Engineer: This nanobody covers a surface of helices and loops on a DUF7832 domain-containing protein from Neisseriaceae, where acidic side chains lie among aromatic and aliphatic ones.

The target is: MYDNIRFHLDEEYPEGLPSENAATHIGMYWIWAAQTGLANPVWQTAPESAEDFANMLKGRTSGRRFLLKHMDGALTPDDFTEQGRQFTSYYYDDEEDGYGAFLEDYVRTLDTPSLGGFYHVPNTPETYKRLKPVFQAAFEQWKNNLESPVGEQP

The starting binder is: DVQLVESGGGLVQAGGSLRLSCAASGFTLSLYANYWGRQAPGKGREWVSGISKKGGDTYYASSVKGRFTISRDNAKNTLYLQMNNLKPEDTALYYCATLMTSTSSPGPVTSYWGQGTQVTVSS

Computed backbone of the complex, before any changes:
């Protein structure tokens, strides 16, 4: 399991903030992964999710909405293709260190202190527009490092 | 107890330099991502510069890139911000912060920050 909304809904979760805000960062990664071809194809073909998944891919609905409605608020290895699992285990969930570079990229890109904190990020297309090129750049760098025959010199 | 204490602020003329320090206690700074933020009078907080956990990759807001340098001394458990070529618009309360989260798997995320140190840049 890479992340779950339940991990964030503890006693220190900001008072008065809607519980859905605990899943905004998860949903932002999910929609990007889906639009990039990293989501398990089952989401496109299963009758219960196919229409909602198509709407999410078109940007008509948010990744957070899909995550909460169809995925029980969780990202798991089974939600991804093999390449999606490899990148998510590198970028999102660093097995040795908790979150990978995803967390720092999210906080830096959105300037979350200026919004009142990590969970105060608005779940809007404007937020996603800011994040998408950052996630894409991390993915392209990761792919290039795998494909380099000699690697990058120091 | 977790504590972050900033120092090194003050009054400086435009074009000048300052070095800010942030001493951490109660936790190991390098296990987490750390950053400097600032808050100008009458404005919200703004992210300025960050340094990643362990590996120490550095990042900068476009407004300070090339002028500011973040660094971390793990042996002293201290974060630094070297500020060169200071401008009046850099005037703010500068604070250091740490992204507190689980070190073994994703979990709750909290930004923990100090009281700040005032930097005032005169024309």
């Amino acid at each position: 399991m890479y992340d779950n909304i339940r991990f964030h809904l503890d006693e220190e979760y900001p008072e008065g903030l809607p519980s859905e805000n605990a899943a905004t960062h998860i949903g932002m990664y999910w929609i990007w992964a889906a639009q990039t071809g990293l989501a398990n194809p089952v989401w496109q073909t299963a009758p219960e999710s196919a229409e909602d998944f198509a709407n999410m891919l078109k940007g008509r609905t948010s990744g957070r909405r899909f995550l909460l409605k169809h995925m029980d608020g969780a990202l798991t290895p089974d939600d991804f293709t093999e390449q999606g699992r490899q990148f998510t285990s590198y970028y999102y969930d660093d097995e040795e260190d908790g979150y990978g570079a995803f967390l720092e990229d999210y906080v830096r890109t959105l300037d979350t202190p200026s919004l009142g904190g990590f969970y105060h990020v608005p779940n809007t297309p404007e937020t996603y527009k800011r994040l998408k090129p950052v996630f894409q750049a991390a993915f392209e760098q990761w792919k290039n490092n795998l494909e380099s025959p000699v690697g990058e010199q120091p | 107890d977790v504590q972050l204490v900033e120092s090194g602020g003050g009054l400086v003329q435009a074009g000048g330099s300052l070095r800010l320090s942030c001493a951490a206690s109660g936790f190991t700074l390098s296990l987490y991502a750390n950053y400097w933020g600032r808050q100008a009078p009458g404005k919200g907080r703004e992210w300025v510069s960050g340094i990643s956990k362990k590996g120490g990759d550095t990042y900068y807001a476009s407004s300070v890139k090339g002028r500011f340098t973040i660094s971390r001394d793990n042996a002293k458990n201290t974060l630094y911000l070297q500020m060169n070529n200071l401008k009046p618009e850099d005037t703010a309360l500068y604070y250091c912060a740490t992204l507190m989260t689980s070190t073994s798997s994703p979990g709750p995320v909290t930004s923990y920050w100090g009281q700040g140190t005032q930097v005032t840049v005169s024309s």

Analyst: All structures and binding effects here are computed rather than measured, and may be mistaken. Numbering is sequential along each chain, with no antibody scheme, and swaps are always in the binder.

Engineer: In CDR3, T101 rests on target Y99, V109 meets target Y99, L103 and F118, and S111 has no steady partner. Does T101G/V109I/S111I make a better binder?

Analyst: Yes, by prediction, and it becomes the working design. The pose shifts: I109 meets target H8, L103 and F118, I111 reaches target V107 and P113, and G101 makes little contact. Added hydrophobic contact may help, but no swap is isolated.

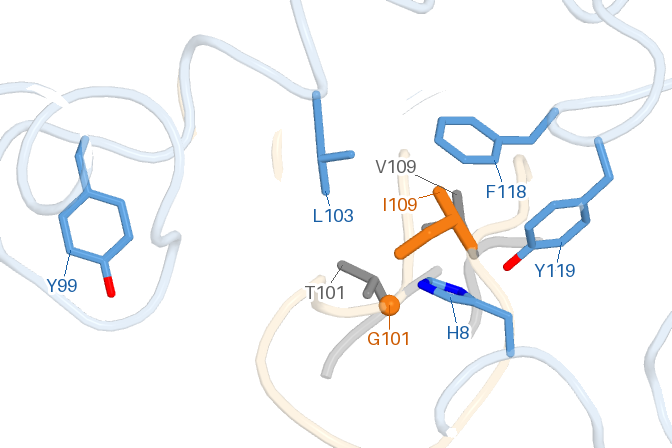
V109I/T101G near target H8, Y99, L103 and F118, with old side chains gray, new ones orange and target residues blue. Each close-up shows one of several predicted models, with close polar atoms joined by dashes; some don't hold up in repeat predictions, and the text doesn't count them.

Engineer: Binder G101 only grazes target D94 and L103. Is G101L affinity-enhancing, affinity-reducing or neutral?

Analyst: Strongly affinity-reducing, as modelled. No reliable pose emerges, perhaps because the loop needs a small residue here. Glycine stays.

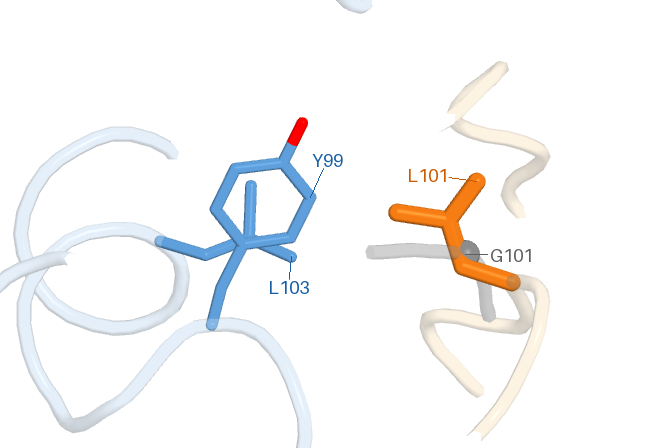
G101L beside target Y99 and L103.

Engineer: CDR3's S105 brushes target F7 and E95. Does S105R strengthen or weaken the complex?

Analyst: Neither: predicted binding is about the same, so serine stays. Arginine forms a salt bridge with target E95, but competition from water may leave it worth little.

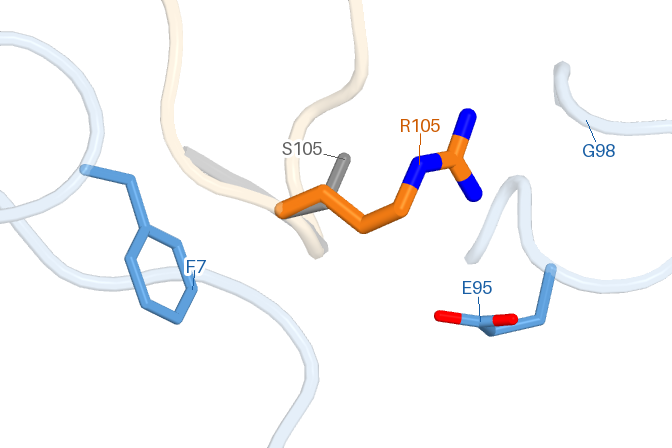
S105R with target F7, E95 and G98.

Engineer: CDR2's G55 has no steady partner, S104 skims target D93 to E95, and I109 contacts target H8, L103 and F118. Does G55F/S104Y/I109V reduce affinity?

Analyst: No, it raises predicted affinity, and all three swaps carry forward. Y104 hydrogen-bonds to the target backbone at D94, E95 and G98, V109 keeps target L103 and F118, and F55 finds no steady contact. Binder A33 and K53 also gain hydrogen bonds. The loops may sit better, though this candidate alone cannot assign credit.

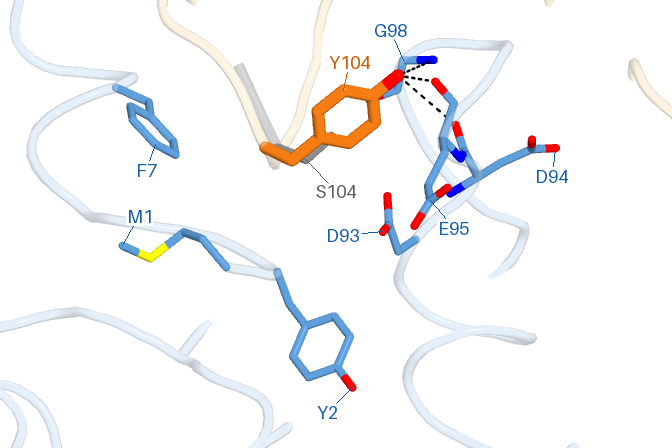
S104Y among target D93, D94, E95 and G98.

Engineer: CDR1's Y35 grazes target E104, S105 brushes target F7, and P108 lies against target Y119. How does Y35L/S105Y/P108N alter recognition?

Analyst: Predicted recognition worsens sharply, with no dependable pose, so the working design stands. Losing proline may loosen CDR3, but the effects cannot be separated.

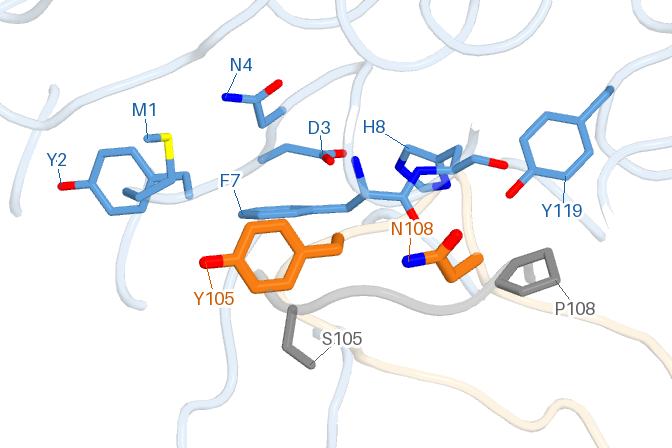
P108N/S105Y overlaid on the earlier pose, near target F7, H8 and Y119.

Engineer: Binder L99 nestles against target Y99, L103, E104 and V107. Binder T103 hydrogen-bonds to the backbone of target Y2 and G98, and Y104 covers target D93 to E95. Does L99Y/T103H/Y104H improve the binder?

Analyst: No, it is predicted to be far worse and is dropped. Its placement is uncertain; rings at binder positions 99 and 103 may crowd closely fitted sites.

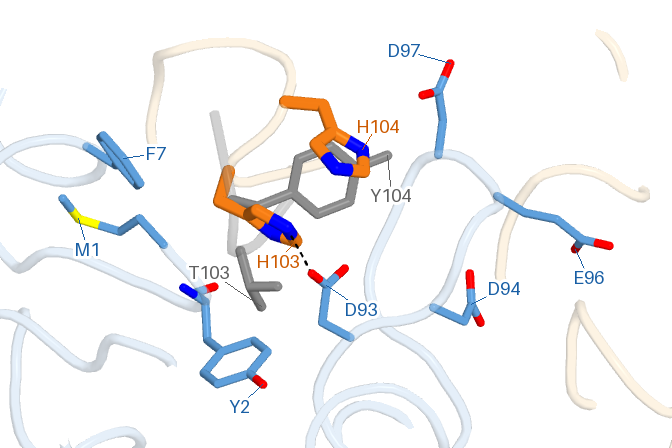
T103H/Y104H near target Y2, F7, D93 and D94.

Engineer: Binder V109 sits against target L103 and F118, its backbone hydrogen-bonded to target Y119. How would you categorise V109E?

Analyst: Severely affinity-reducing in the prediction, with no trustworthy pose. Burying a carboxylate against leucine and phenylalanine is probably too costly, and valine remains.

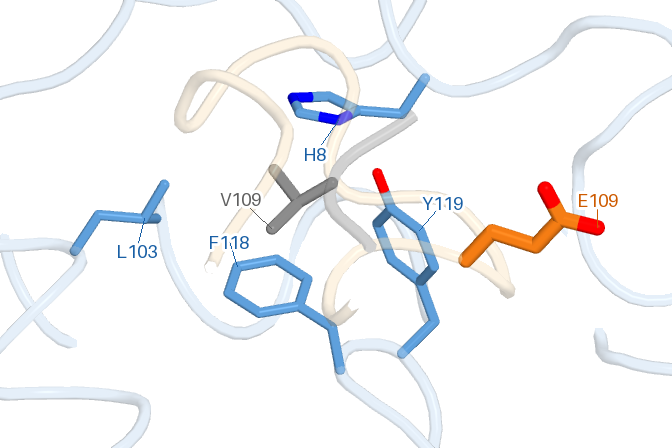
V109E overlaid on the earlier pose, beside target L103, F118 and Y119.

Engineer: CDR1's Y32 lightly touches target Y99, while S105 skims target F7 and P108 meets target Y119. Does Y32R/S105V/P108N strengthen or weaken the complex?

Analyst: It greatly weakens the modelled complex, leaves no clear pose and is set aside. P108N again accompanies a loss, which suggests the rigid proline matters without proving it.

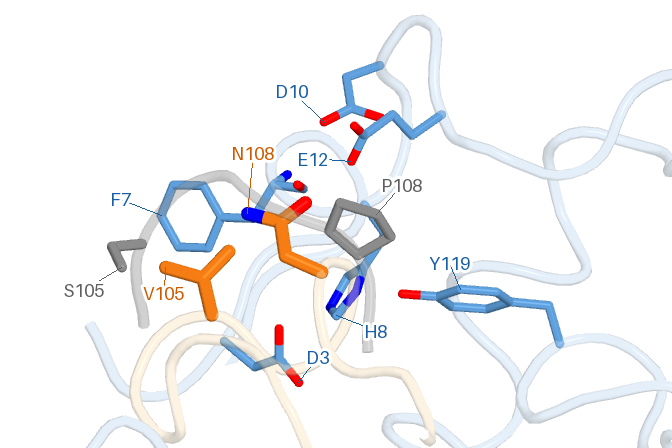
P108N/S105V overlaid on the earlier pose, near target F7, D10 and Y119.

Engineer: CDR2's Y59 leans on target R108, S102 hydrogen-bonds to target G98's backbone, and S105 grazes target F7. Does Y59E/S102L/S105T reduce affinity?

Analyst: Yes, predicted affinity falls steeply, and nothing is kept. No reliable contacts are available to explain it, though leucine lacks serine's hydroxyl and glutamate gives up an aromatic face while adding negative charge toward an acidic target.

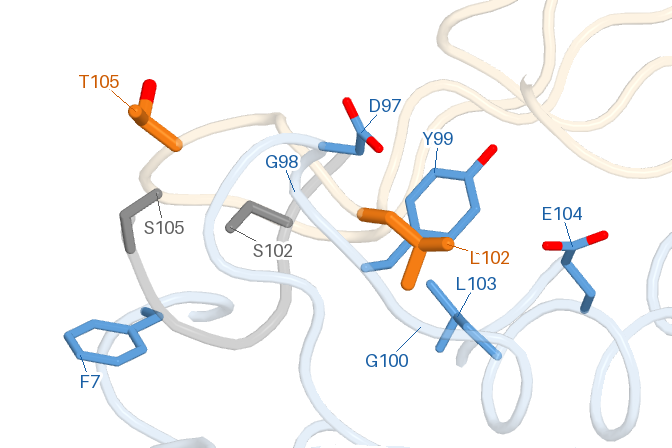
S102L/S105T overlaid on the earlier pose, near target F7, G98 and Y99.

Engineer: In CDR3, M100 brushes target Y99, S102 bonds to target G98, and P106 rests on target F7. How does M100L/S102M/P106F change recognition?

Analyst: Computed recognition becomes much worse, so the working design holds. L100 remains peripheral, M102 reaches target D3, and F106 has no steady partner. Binder T103 loses its hydrogen bonds to target Y2 and G98 and its contact with target Y92, suggesting the swaps disturb the surrounding loop.

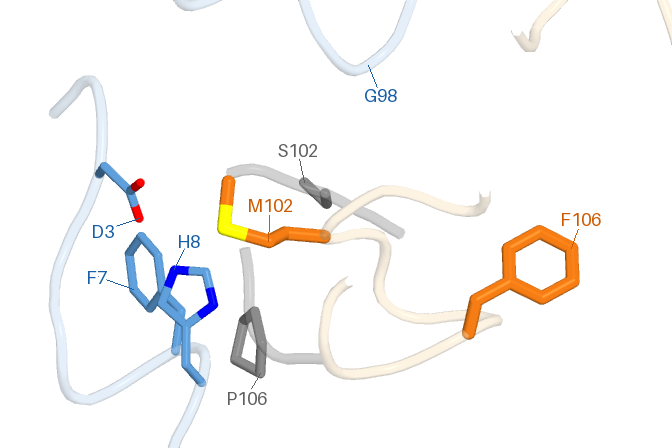
S102M/P106F with target D3, F7, H8 and G98.

Engineer: Binder L99 contacts the target helix around L103, T103 bonds to target Y2 and G98, and G107 pairs backbone to backbone with target F7. Does L99K/T103V/G107Y make a better binder?

Analyst: No, a far worse one by prediction, with no settled pose, and it is discarded. Buried charge, a missing hydroxyl or bulk replacing glycine could each contribute.

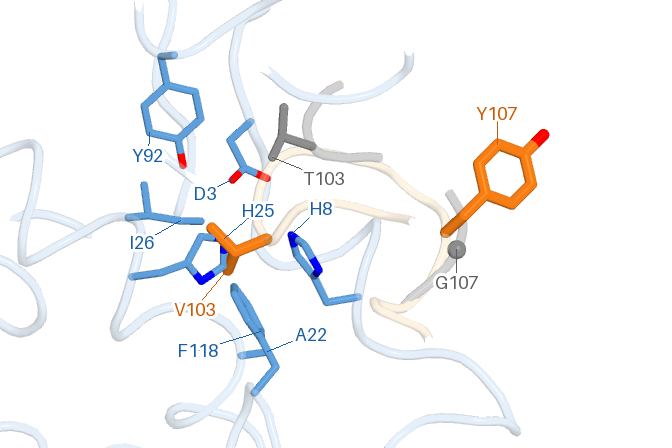
T103V/G107Y overlaid on the earlier pose, near target D3, H8, Y92 and F118.

Engineer: Binder Y35 makes only slight contact with target E104. Which category fits Y35R?

Analyst: Affinity-reducing, by a large predicted margin, so tyrosine stays. No convincing pose forms, and the slight original contact doesn't explain the loss. The ring might support the nanobody's own loops.

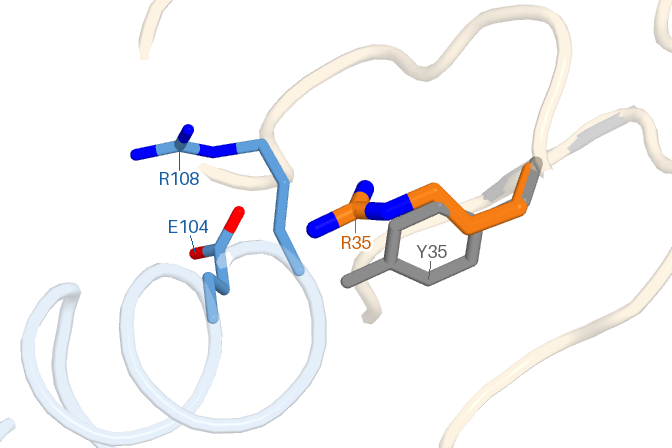
Y35R overlaid on the earlier pose, beside target E104 and R108.

Engineer: Binder G101 skims target G98 and Y99, S105 brushes target F7, and G107 bonds to that residue's backbone. Does G101W/S105F/G107M strengthen or weaken the complex?

Analyst: It is expected to weaken it greatly and is not adopted. The pose is unresolved, but crowding where the glycines sit would agree with G101L.

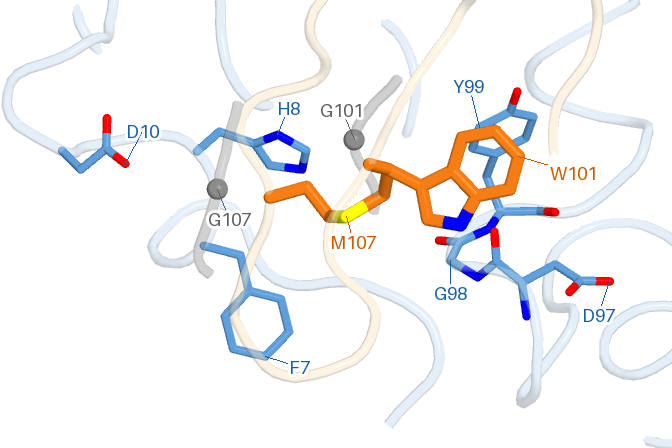
G101W/G107M overlaid on the earlier pose, near target F7, G98 and Y99.

Engineer: Binder L99 touches target Y99, L103, E104 and V107, T103 fits against target D3, Y92 and L103, and P108 meets target Y119. Does L99R/T103V/P108N reduce affinity?

Analyst: Yes, heavily, as computed, so the working design is unchanged. In a different pose, R99 forms a salt bridge with target D94, V103 contacts target Y92, D94 and F102, and N108 grazes target E12. These contacts apparently cannot replace the original fit.

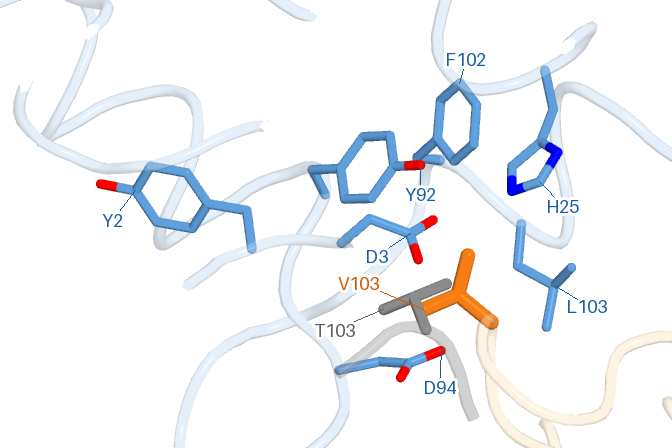
T103V among target Y92, D94, F102 and L103.

Engineer: With binder L99 against that same patch, including target L103 and E104, how does L99E alone alter recognition?

Analyst: Modelled recognition worsens drastically, leaving no credible pose, and leucine is retained. Glutamate probably sacrifices hydrophobic packing and is repelled by target E104.

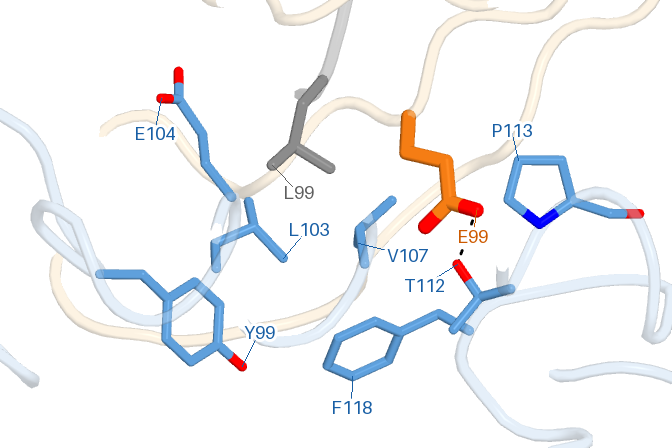
L99E with target Y99, L103, E104 and V107.

Engineer: Binder Y104 lies across target D93, D94, E95 and G98, hydrogen-bonding to the backbone of the latter three. Does Y104S make a better binder?

Analyst: Yes, it is predicted to, and it carries forward. Serine only skims the target, and binder K54 loses a salt bridge with target D94, so contacts don't explain the gain. The earlier improvement with S104Y probably comes from its companions, G55F, I109V or both.

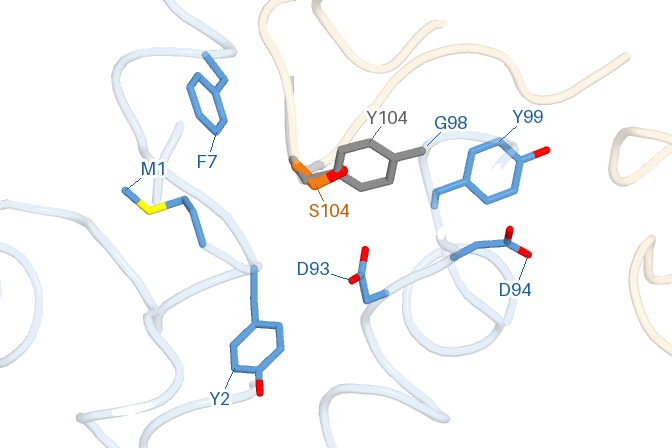
Y104S near target M1, Y2, F7, D93 and G98.

Engineer: Which candidate ranks best overall?

Analyst: That one, predicted to bind far better than the start. Its net swaps are G55F/T101G/S111I.

Its sequence is: DVQLVESGGGLVQAGGSLRLSCAASGFTLSLYANYWGRQAPGKGREWVSGISKKFGDTYYASSVKGRFTISRDNAKNTLYLQMNNLKPEDTALYYCATLMGSTSSPGPVTIYWGQGTQVTVSS

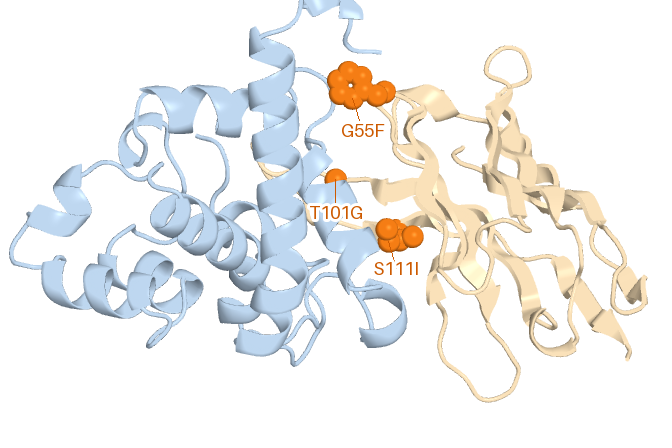
The whole final complex, with the target pale blue, the binder pale orange and side chains differing from the start as orange spheres.

Engineer: What does this target want from a binder?

Analyst: The predictions favor aliphatic side chains at binder positions 99 and 109: leucine against target Y99, L103 and V107, and valine against target L103 and F118. Between them, they favor a compact CDR3, with glycine at 101 and, on evidence from combined swaps only, small hydroxyl residues at 102 and 103, prolines at 106 and 108, and glycine at 107. Binder W47 and Y59 supply aromatic contact around target V107 and R108, while K53 pairs with target D94. F55 and I111 are retained, but their individual value is unresolved.

The predictions disfavor glutamate at binder 99 or 109, bulk at 101 and arginine at 35. They also prefer serine to tyrosine at 104 and give no reward for a salt bridge from 105, so extra contacts alone are a poor guide.